Scientist: How does a nanobody grip a surface crowded with aspartates and glutamates, where burying a carboxylate means replacing the water around it? That is the problem posed by this site on a DUF6894 domain-containing protein from Alphaproteobacteria.

The target sequence is: MPRYYFDAYDQSDLTRDEEGIHCDLRSEIQERAIDALPDMARDALPNGPNHDFRIQVRDESDRVVFRATLTLTSEWFEGGPAR

The starting nanobody is: QVQLVESGGGLVQAGGSLRLSCAASGRTSSINAMGWFRQAPGKEREFVAAIKLSSGRTYYADSVKGRFTISRDNAKNTVYLQMNSLKPEDTAVYYCAARGNYLPYFGPSYADYWGQGTQVTVSS

A model of the two together, with the target as the first chain:
């Protein structure tokens, strides 16, 4: 059964998955990867106007087969409080 | 830094129920998931169930789905494993575990803290 490795990035901070887990279905890989992103954001935000979270999924040949990214961008327009 | 204390193990007849508890203390802000693993004699430690502490989302091994329920106490850093319809093959030492990383599964290599274990014995 194929094994997949789910690396987690908070900006440039990497948690590399060296254990992996068996997944048979594309949907299982997708759901697991995306499920991690809200937890990362909940614990790290707010933290500046821009912030990226990413899960990269590798196969046993160390090739990236799926990526999910959650990105925060924010900006002020005129009319907001001066400070 | 985090201490895990299990309770609730014991002897029960097949078809019966038990509830395990695991209380976390210390720097509990450093953990974001808790769960249960079990190890039968001569076998490797295997995943049973986990819960994410912020969302309450739960995960189960296929062998226990529909029979076991993991839950948490919102006021405390305590998780519970309700074990129903117990079978002799559920006999094992059950270990509480906790982690602070964000991997999308709870692997034993990435558990940061372990409890001492509590014996569950299911007689036929």
């Amino acid at each position: 059964m194929p094994r997949y490795y789910f690396d987690a990035y908070d900006q440039s901070d990497l948690t590399r998955d060296e254990e992996g887990i068996h997944c048979d279905l594309r949907s299982e890989i997708q759901e697991r990867a995306i499920d991690a992103l809200p937890d990362m954001a909940r614990d790290a935000l707010p933290n500046g106007p821009n912030h990226d979270f990413r899960i990269q999924v590798r196969d046993e040949s160390d090739r990236v087969v799926f990526r999910a990214t959650l990105t925060l961008t924010s900006e002020w327009f005129e009319g907001g409080p001066a400070r | 830094q985090v201490q895990l204390v299990e309770s609730g193990g014991g002897l029960v007849q097949a078809g019966g129920s038990l509830r395990l508890s695991c209380a976390a203390s210390g720097r509990t802000s450093s953990i974001n998931a808790m769960g249960w693993f079990r190890q039968a004699p001569g076998k490797e430690r295997e995943f049973v169930a986990a819960i994410k502490l912020s969302s309450g989302r739960t995960y189960y091994a296929d062998s226990v789905k529909g029979r076991f329920t993991i839950s948490r106490d919102n006021a405390k850093n305590t998780v519970y494993l309700q074990m129903n319809s117990l079978k002799p093959e559920d006999t094992a030492v059950y270990y509480c575990a906790a982690r602070g990383n964000y991997l999308p599964y709870f692997g034993p290599s990435y558990a940061d803290y372990w409890g001492q274990g509590t014996q569950v014995t299911v007689s036929s």

Colleague: The structures and binding outcomes here all come from computer prediction, not measurement. Numbering runs sequentially along each chain, with no antibody scheme. The binder's CDR2 faces the target's helical D35 and D39, while CDR3 reaches from that helix to the target loop spanning R16 to I21.

Scientist: Start in CDR2. What does the substitution R57→I do?

Colleague: The mutant is predicted to bind about as well as the starting design. R57 lies against the target's D35 and forms a salt bridge with it, whereas isoleucine makes no lasting contact. The binder's Y110 gains a hydrogen bond to the target's R16 backbone. The bridge appears dispensable, and we keep the starting design.

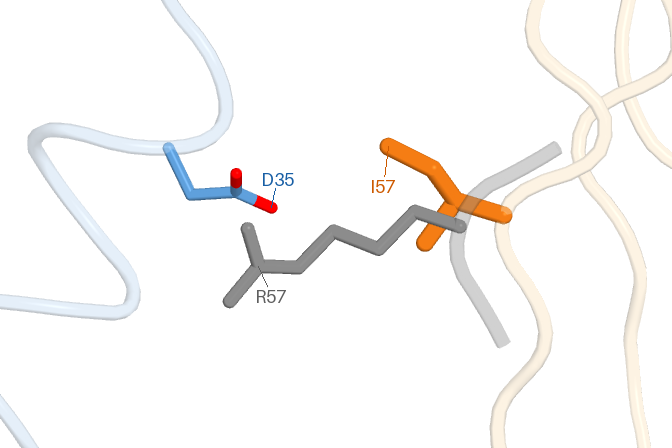
R57→I beside the target's D35, with the old side chain gray, the new one orange and target residues blue. Only one of the repeated predictions is pictured each time, with dashes for its possible hydrogen bonds; some don't hold up in repeat predictions, and the text doesn't count them.

Scientist: And a polar side chain there, R57→N?

Colleague: Again there is no predicted gain or loss. Asparagine also fails to hold the target's D35, and the binder's K52 loses its hydrogen bond to that residue's backbone. K52 still pairs with the carboxylate, which may make arginine redundant.

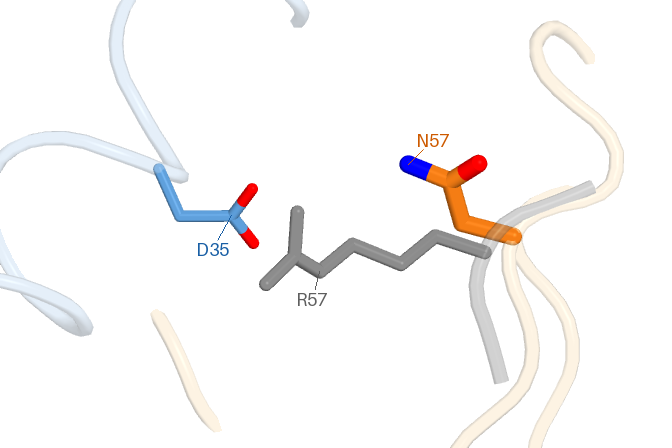
R57→N near the target's D35.

Scientist: What about Y102→H, in CDR3?

Colleague: The modelled interface is about as good as before, so tyrosine stays. Histidine, like tyrosine, rests on the target's D39, M40 and D43 and hydrogen-bonds to D43, although the binder's K52 no longer packs against D39. Either polar ring seems able to do this job.

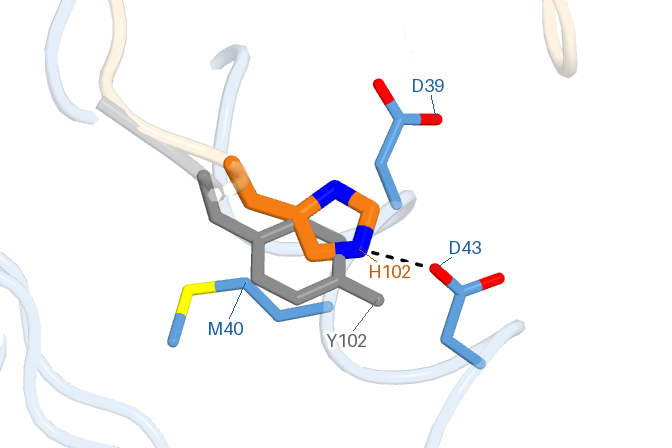
Y102→H with the target's D39, M40 and D43.

Scientist: Further along CDR3, how does Y110→I fare?

Colleague: Predicted binding is roughly unchanged, and the substitution is not kept. Tyrosine lies against the target's E19 and hydrogen-bonds to the E18 backbone. Isoleucine's side chain cannot form that bond, but this mutant's pose is too uncertain to say what takes its place.

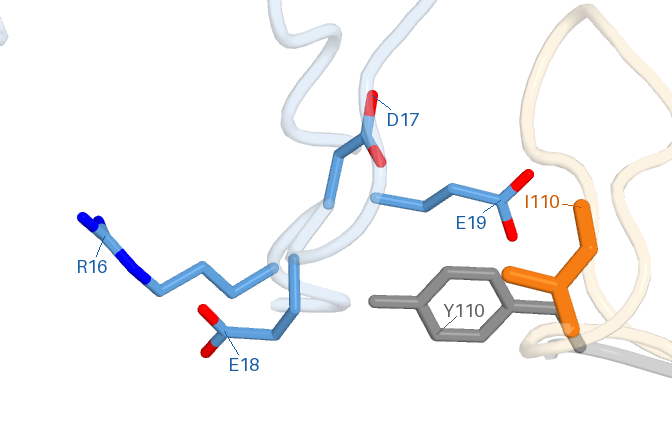
Y110→I beside the target loop from R16 to E19.

Scientist: Back in CDR2, what happens with S54→K?

Colleague: It is a better predicted binder and becomes the best design so far. Serine only grazes the target's D39, while the longer, positive lysine forms a salt bridge with D43, a plausible source of the gain. The binder's P104 also picks up contact with the target's I55, and Y110 bonds to the target's R16 backbone.

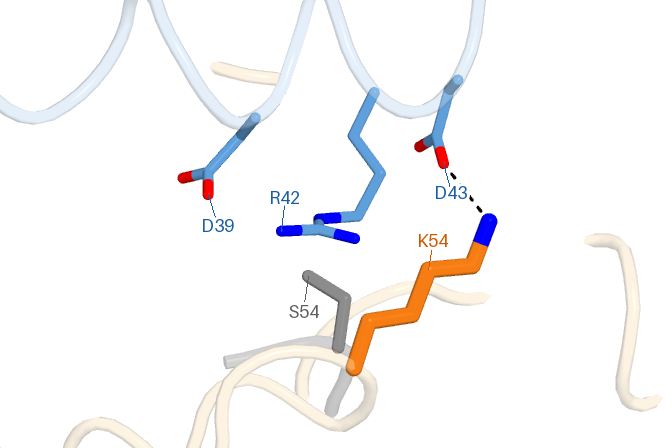
S54→K with the target's D39, R42 and D43.

Scientist: With K54 in place, what does Y102→M do?

Colleague: The modelled interface deteriorates. Methionine still covers the target's D39, M40 and D43, but cannot donate tyrosine's hydrogen bond to D43. The binder's Y110 also trades its bond to the target's R16 backbone for bonds to D17 and the E19 backbone. Since histidine is tolerated at 102, packing alone is probably not enough.

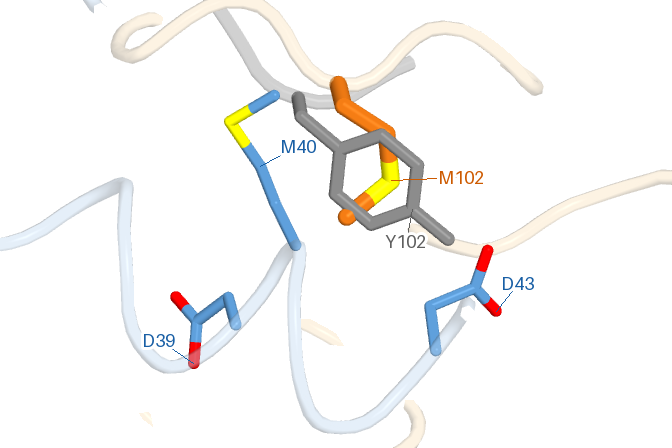
Y102→M against the target's D39, M40 and D43.

Scientist: And the smaller Y102→V?

Colleague: That is a predicted loss. Valine has neither tyrosine's reach across the target helix nor a donor for its D43. This fits a preference for a polar ring, though the mutant has no reliable pose to confirm the explanation.

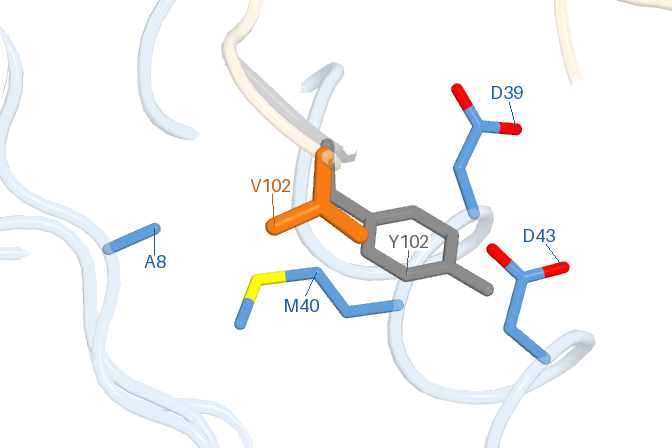
Y102→V with the target's A8, D39, M40 and D43.

Scientist: What does a positive charge do in CDR3, with Y110→R?

Colleague: It is predicted to destabilize the complex severely. In the best design so far, Y110 rests on the target's E19 and bonds to the R16 and E18 backbones. The arginine mutant cannot be placed with confidence, so the cause is unclear. Nearby acids are evidently no guarantee that a positive charge will suit.

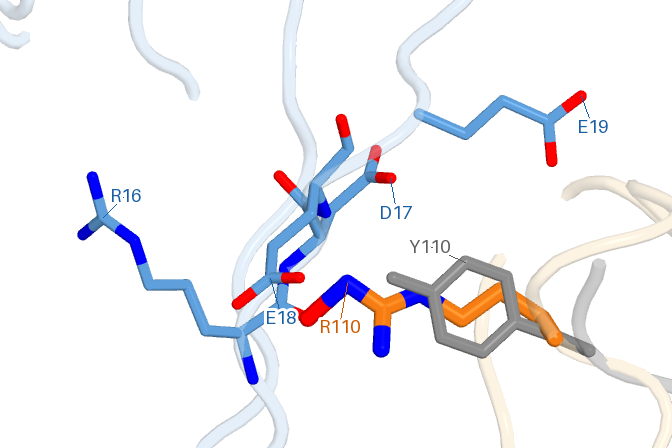
Y110→R alongside the target's R16, D17, E18 and E19.

Scientist: Suppose the new lysine becomes aromatic, K54→F?

Colleague: That makes a poorer predicted binder. Phenylalanine leans on the target's R42 and gives up the salt bridge to D43. CDR3 changes too: L103 moves from the target's T15 to D17, and P104 loses the target's A36 and I55. Lysine outdoing both serine and phenylalanine suggests that charge matters here.

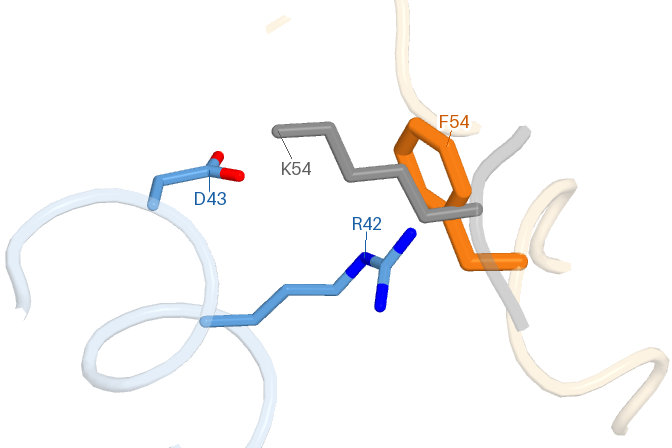
K54→F near the target's R42 and D43.

Scientist: How about Y59→K, also in CDR2?

Colleague: The prediction hardly moves, and tyrosine stays. Its hydrogen bond to the target's D35 disappears, and lysine finds no stable partner despite its complementary charge. That bond seems to contribute little.

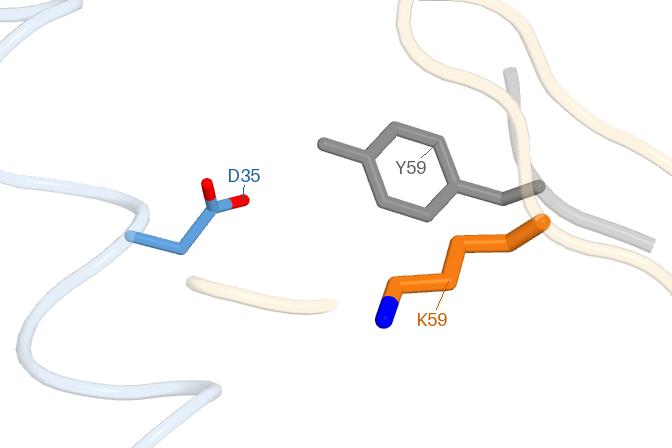
Y59→K near the target's D35.

Scientist: What comes of replacing a CDR3 proline, P108→L?

Colleague: The mutant is an equally good predicted binder and is not carried forward. Proline packs against the target's E19 but has no backbone NH. Leucine has one, and its backbone hydrogen-bonds to E19. Meanwhile the binder's P104 loses the target's I55, which may offset any benefit.

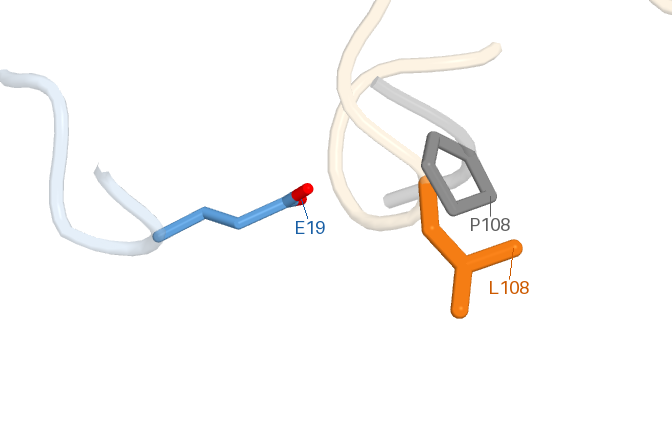
P108→L beside the target's E19.

Scientist: And the conservative R57→K?

Colleague: It is predicted to diminish binding. Lysine keeps the salt bridge to the target's D35 and packs against it. Elsewhere, the binder's Y110 gains a bond to the target's E19 backbone, but P104 loses the target's A36 and I55. The local contacts do not explain the loss, and preserving the bridge does not prevent it.

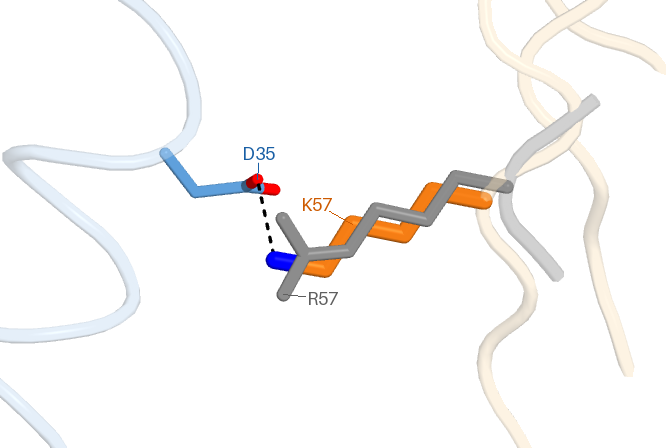
R57→K with the target's D35.

Scientist: What about a β-branched residue, P108→V?

Colleague: The modelled interface improves greatly, making this the best design so far. Proline's packing on the target's E19 gives way to a backbone hydrogen bond, with no other contacts changing. Freeing the NH probably helps, but leucine makes the same bond without a gain, so it cannot be the whole explanation.

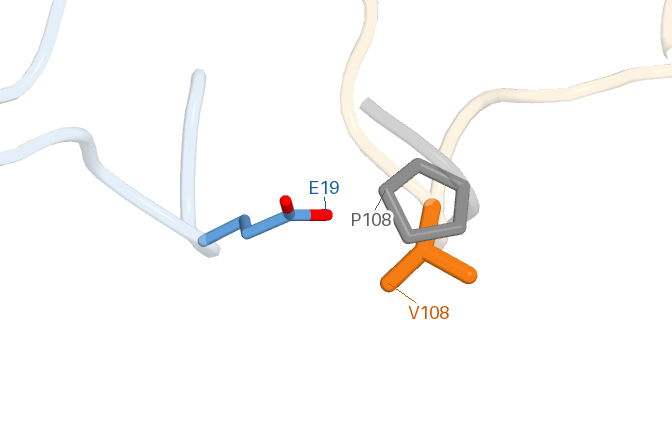
P108→V next to the target's E19.

Scientist: Then what does an acid do there, V108→E?

Colleague: Predicted binding holds level, so valine remains. Glutamate keeps the backbone hydrogen bond to the target's E19, despite sharing its charge. The contact seems to belong to the main chain, though that leaves leucine's poorer showing unexplained.

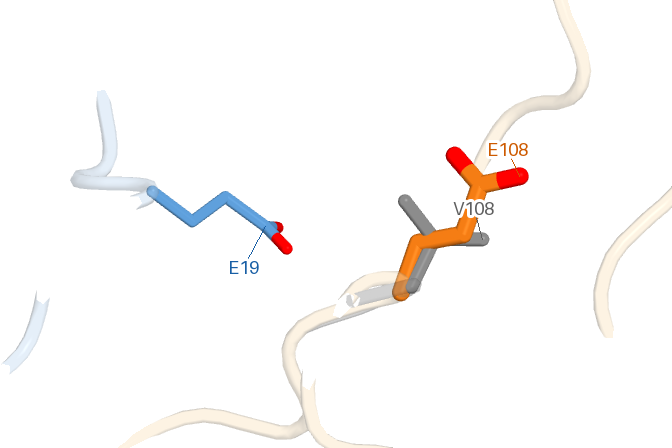
V108→E next to the target's E19.

Scientist: How does a larger ring fare in CDR2, with Y59→W?

Colleague: It is predicted to stabilize the complex, and joins K54 and V108 in the best design so far. Tryptophan gives up the hydrogen bond to the target's D35 and only brushes R32 and D35. The binder's P104 also loses the target's A36 and I55. These contacts do not account for the gain, and they caution against blaming other losses on P104 alone.

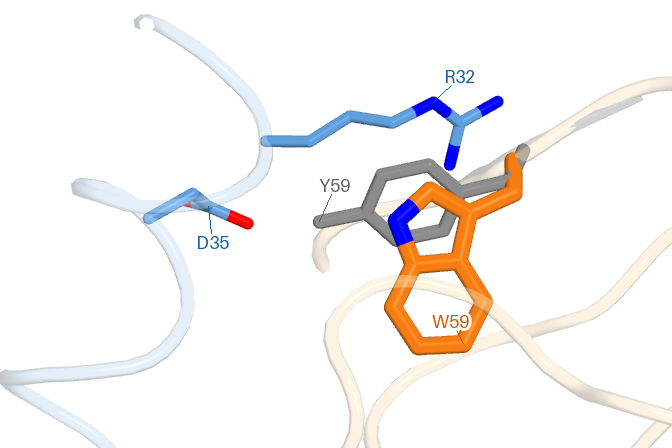
Y59→W near the target's R32 and D35.

Scientist: And a smaller ring in CDR3, Y105→H?

Colleague: The result is a predicted loss. Tyrosine packs on the target's F6, D17, G20 and I21, hydrogen-bonding to D17 and the G20 backbone. Histidine keeps the D17 bond but loses the G20 bond and the F6 contact, probably because it is shorter. The binder's K54 also leaves the target's R42, while P104 regains the target's A36 and I55.

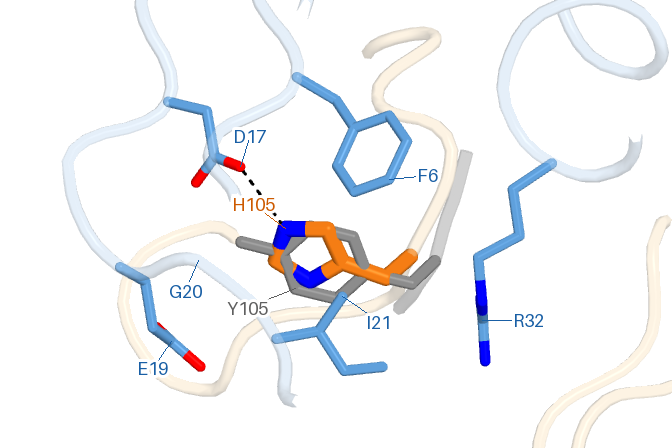
Y105→H among the target's F6, D17, E19, G20, I21 and R32.

Scientist: What does R57→S do in this background?

Colleague: It is predicted to boost binding, giving a new best design so far. Serine abandons arginine's packing and salt bridge with the target's D35. The binder's K52 also loses its bond to the D35 backbone, and Y105 its contact with the target's F6. Nothing gained at the interface explains this. A small residue may sit better near W59, but isoleucine and asparagine come from a different background, so that is a guess.

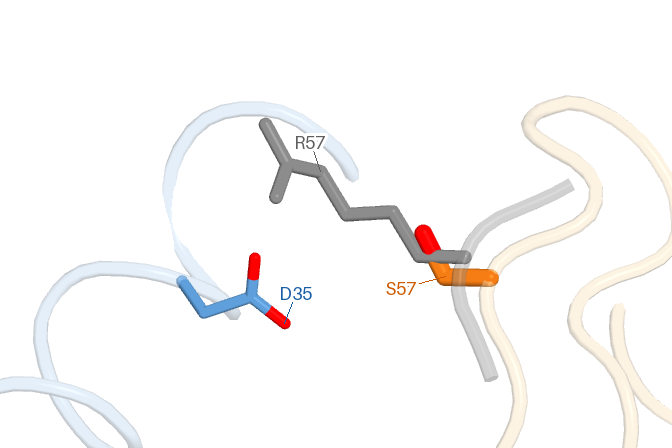
R57→S near the target's D35.

Scientist: Over in CDR1, what about the binder's N32→H?

Colleague: The modelled interface deteriorates sharply. Asparagine scarcely reaches the target's D43, while histidine packs against it and forms a hydrogen bond, so the contacts alone would suggest a gain. Perhaps the ring crowds an aspartate already engaged by the binder's K54 and Y102.

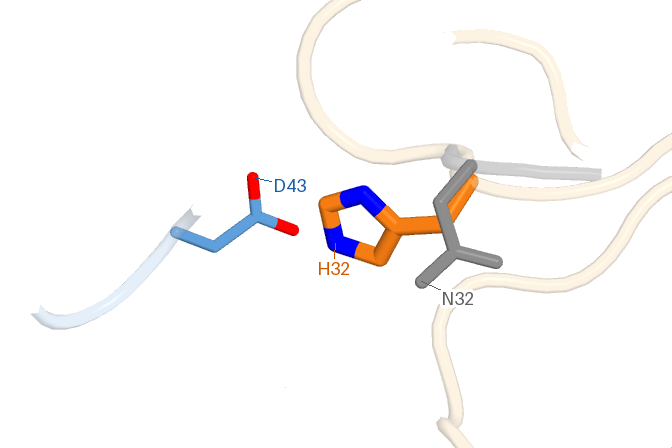
N32→H beside the target's D43.

Scientist: And removing a hydroxyl, Y105→F?

Colleague: This mutant is a poorer predicted binder. Phenylalanine still packs on the target's D17, G20 and I21 and adds E19, but loses the hydrogen bonds to D17 and the G20 backbone. Together with histidine, it suggests that the position needs a donor with tyrosine's reach.

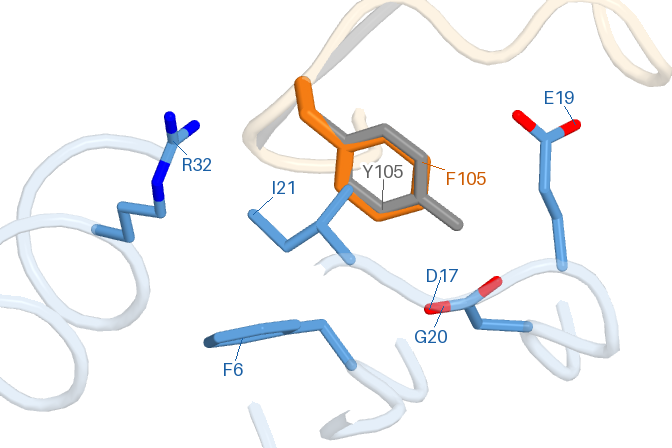
Y105→F among the target's F6, D17, E19, G20, I21 and R32.

Scientist: Which design comes out best overall?

Colleague: The one carrying S54→K + R57→S + Y59→W + P108→V. It is a far better predicted binder than the start, with a confidently modelled interface.

Its sequence is: QVQLVESGGGLVQAGGSLRLSCAASGRTSSINAMGWFRQAPGKEREFVAAIKLKSGSTWYADSVKGRFTISRDNAKNTVYLQMNSLKPEDTAVYYCAARGNYLPYFGVSYADYWGQGTQVTVSS

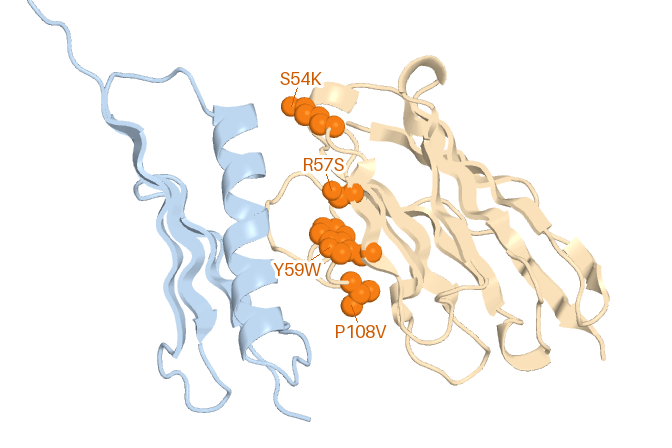
The final complex, with the target pale blue, the binder pale orange and the side chains that differ from the start as orange spheres.

Scientist: So what does this target want from a binder?

Colleague: Along the helix, the predictions favor lysine at binder position 54 and a hydrogen-bonding ring at 102, tyrosine or histidine, both engaging the target's D43. Along the loop, they favor tyrosine at 105, bonded to the target's D17 and G20, and valine or glutamate at 108, offering a backbone NH to the target's E19. Serine at 57 and tryptophan at 59 are preferred, although neither makes much contact.

The binder's K52 pairs with the target's D35 and D39, L103 covers T15 and D17, P104 meets F6 and R32, and S109 bonds to E19, but no mutant tests those binder positions. Y110 holds the target loop's backbone, though isoleucine appears tolerated there.

The predictions argue against nonpolar replacements at binder positions 54, 102 and 105, histidine at 32 or 105, lysine at 57 and arginine at 110. On this acidic surface they favor precisely placed donors and charges over simply adding positive residues.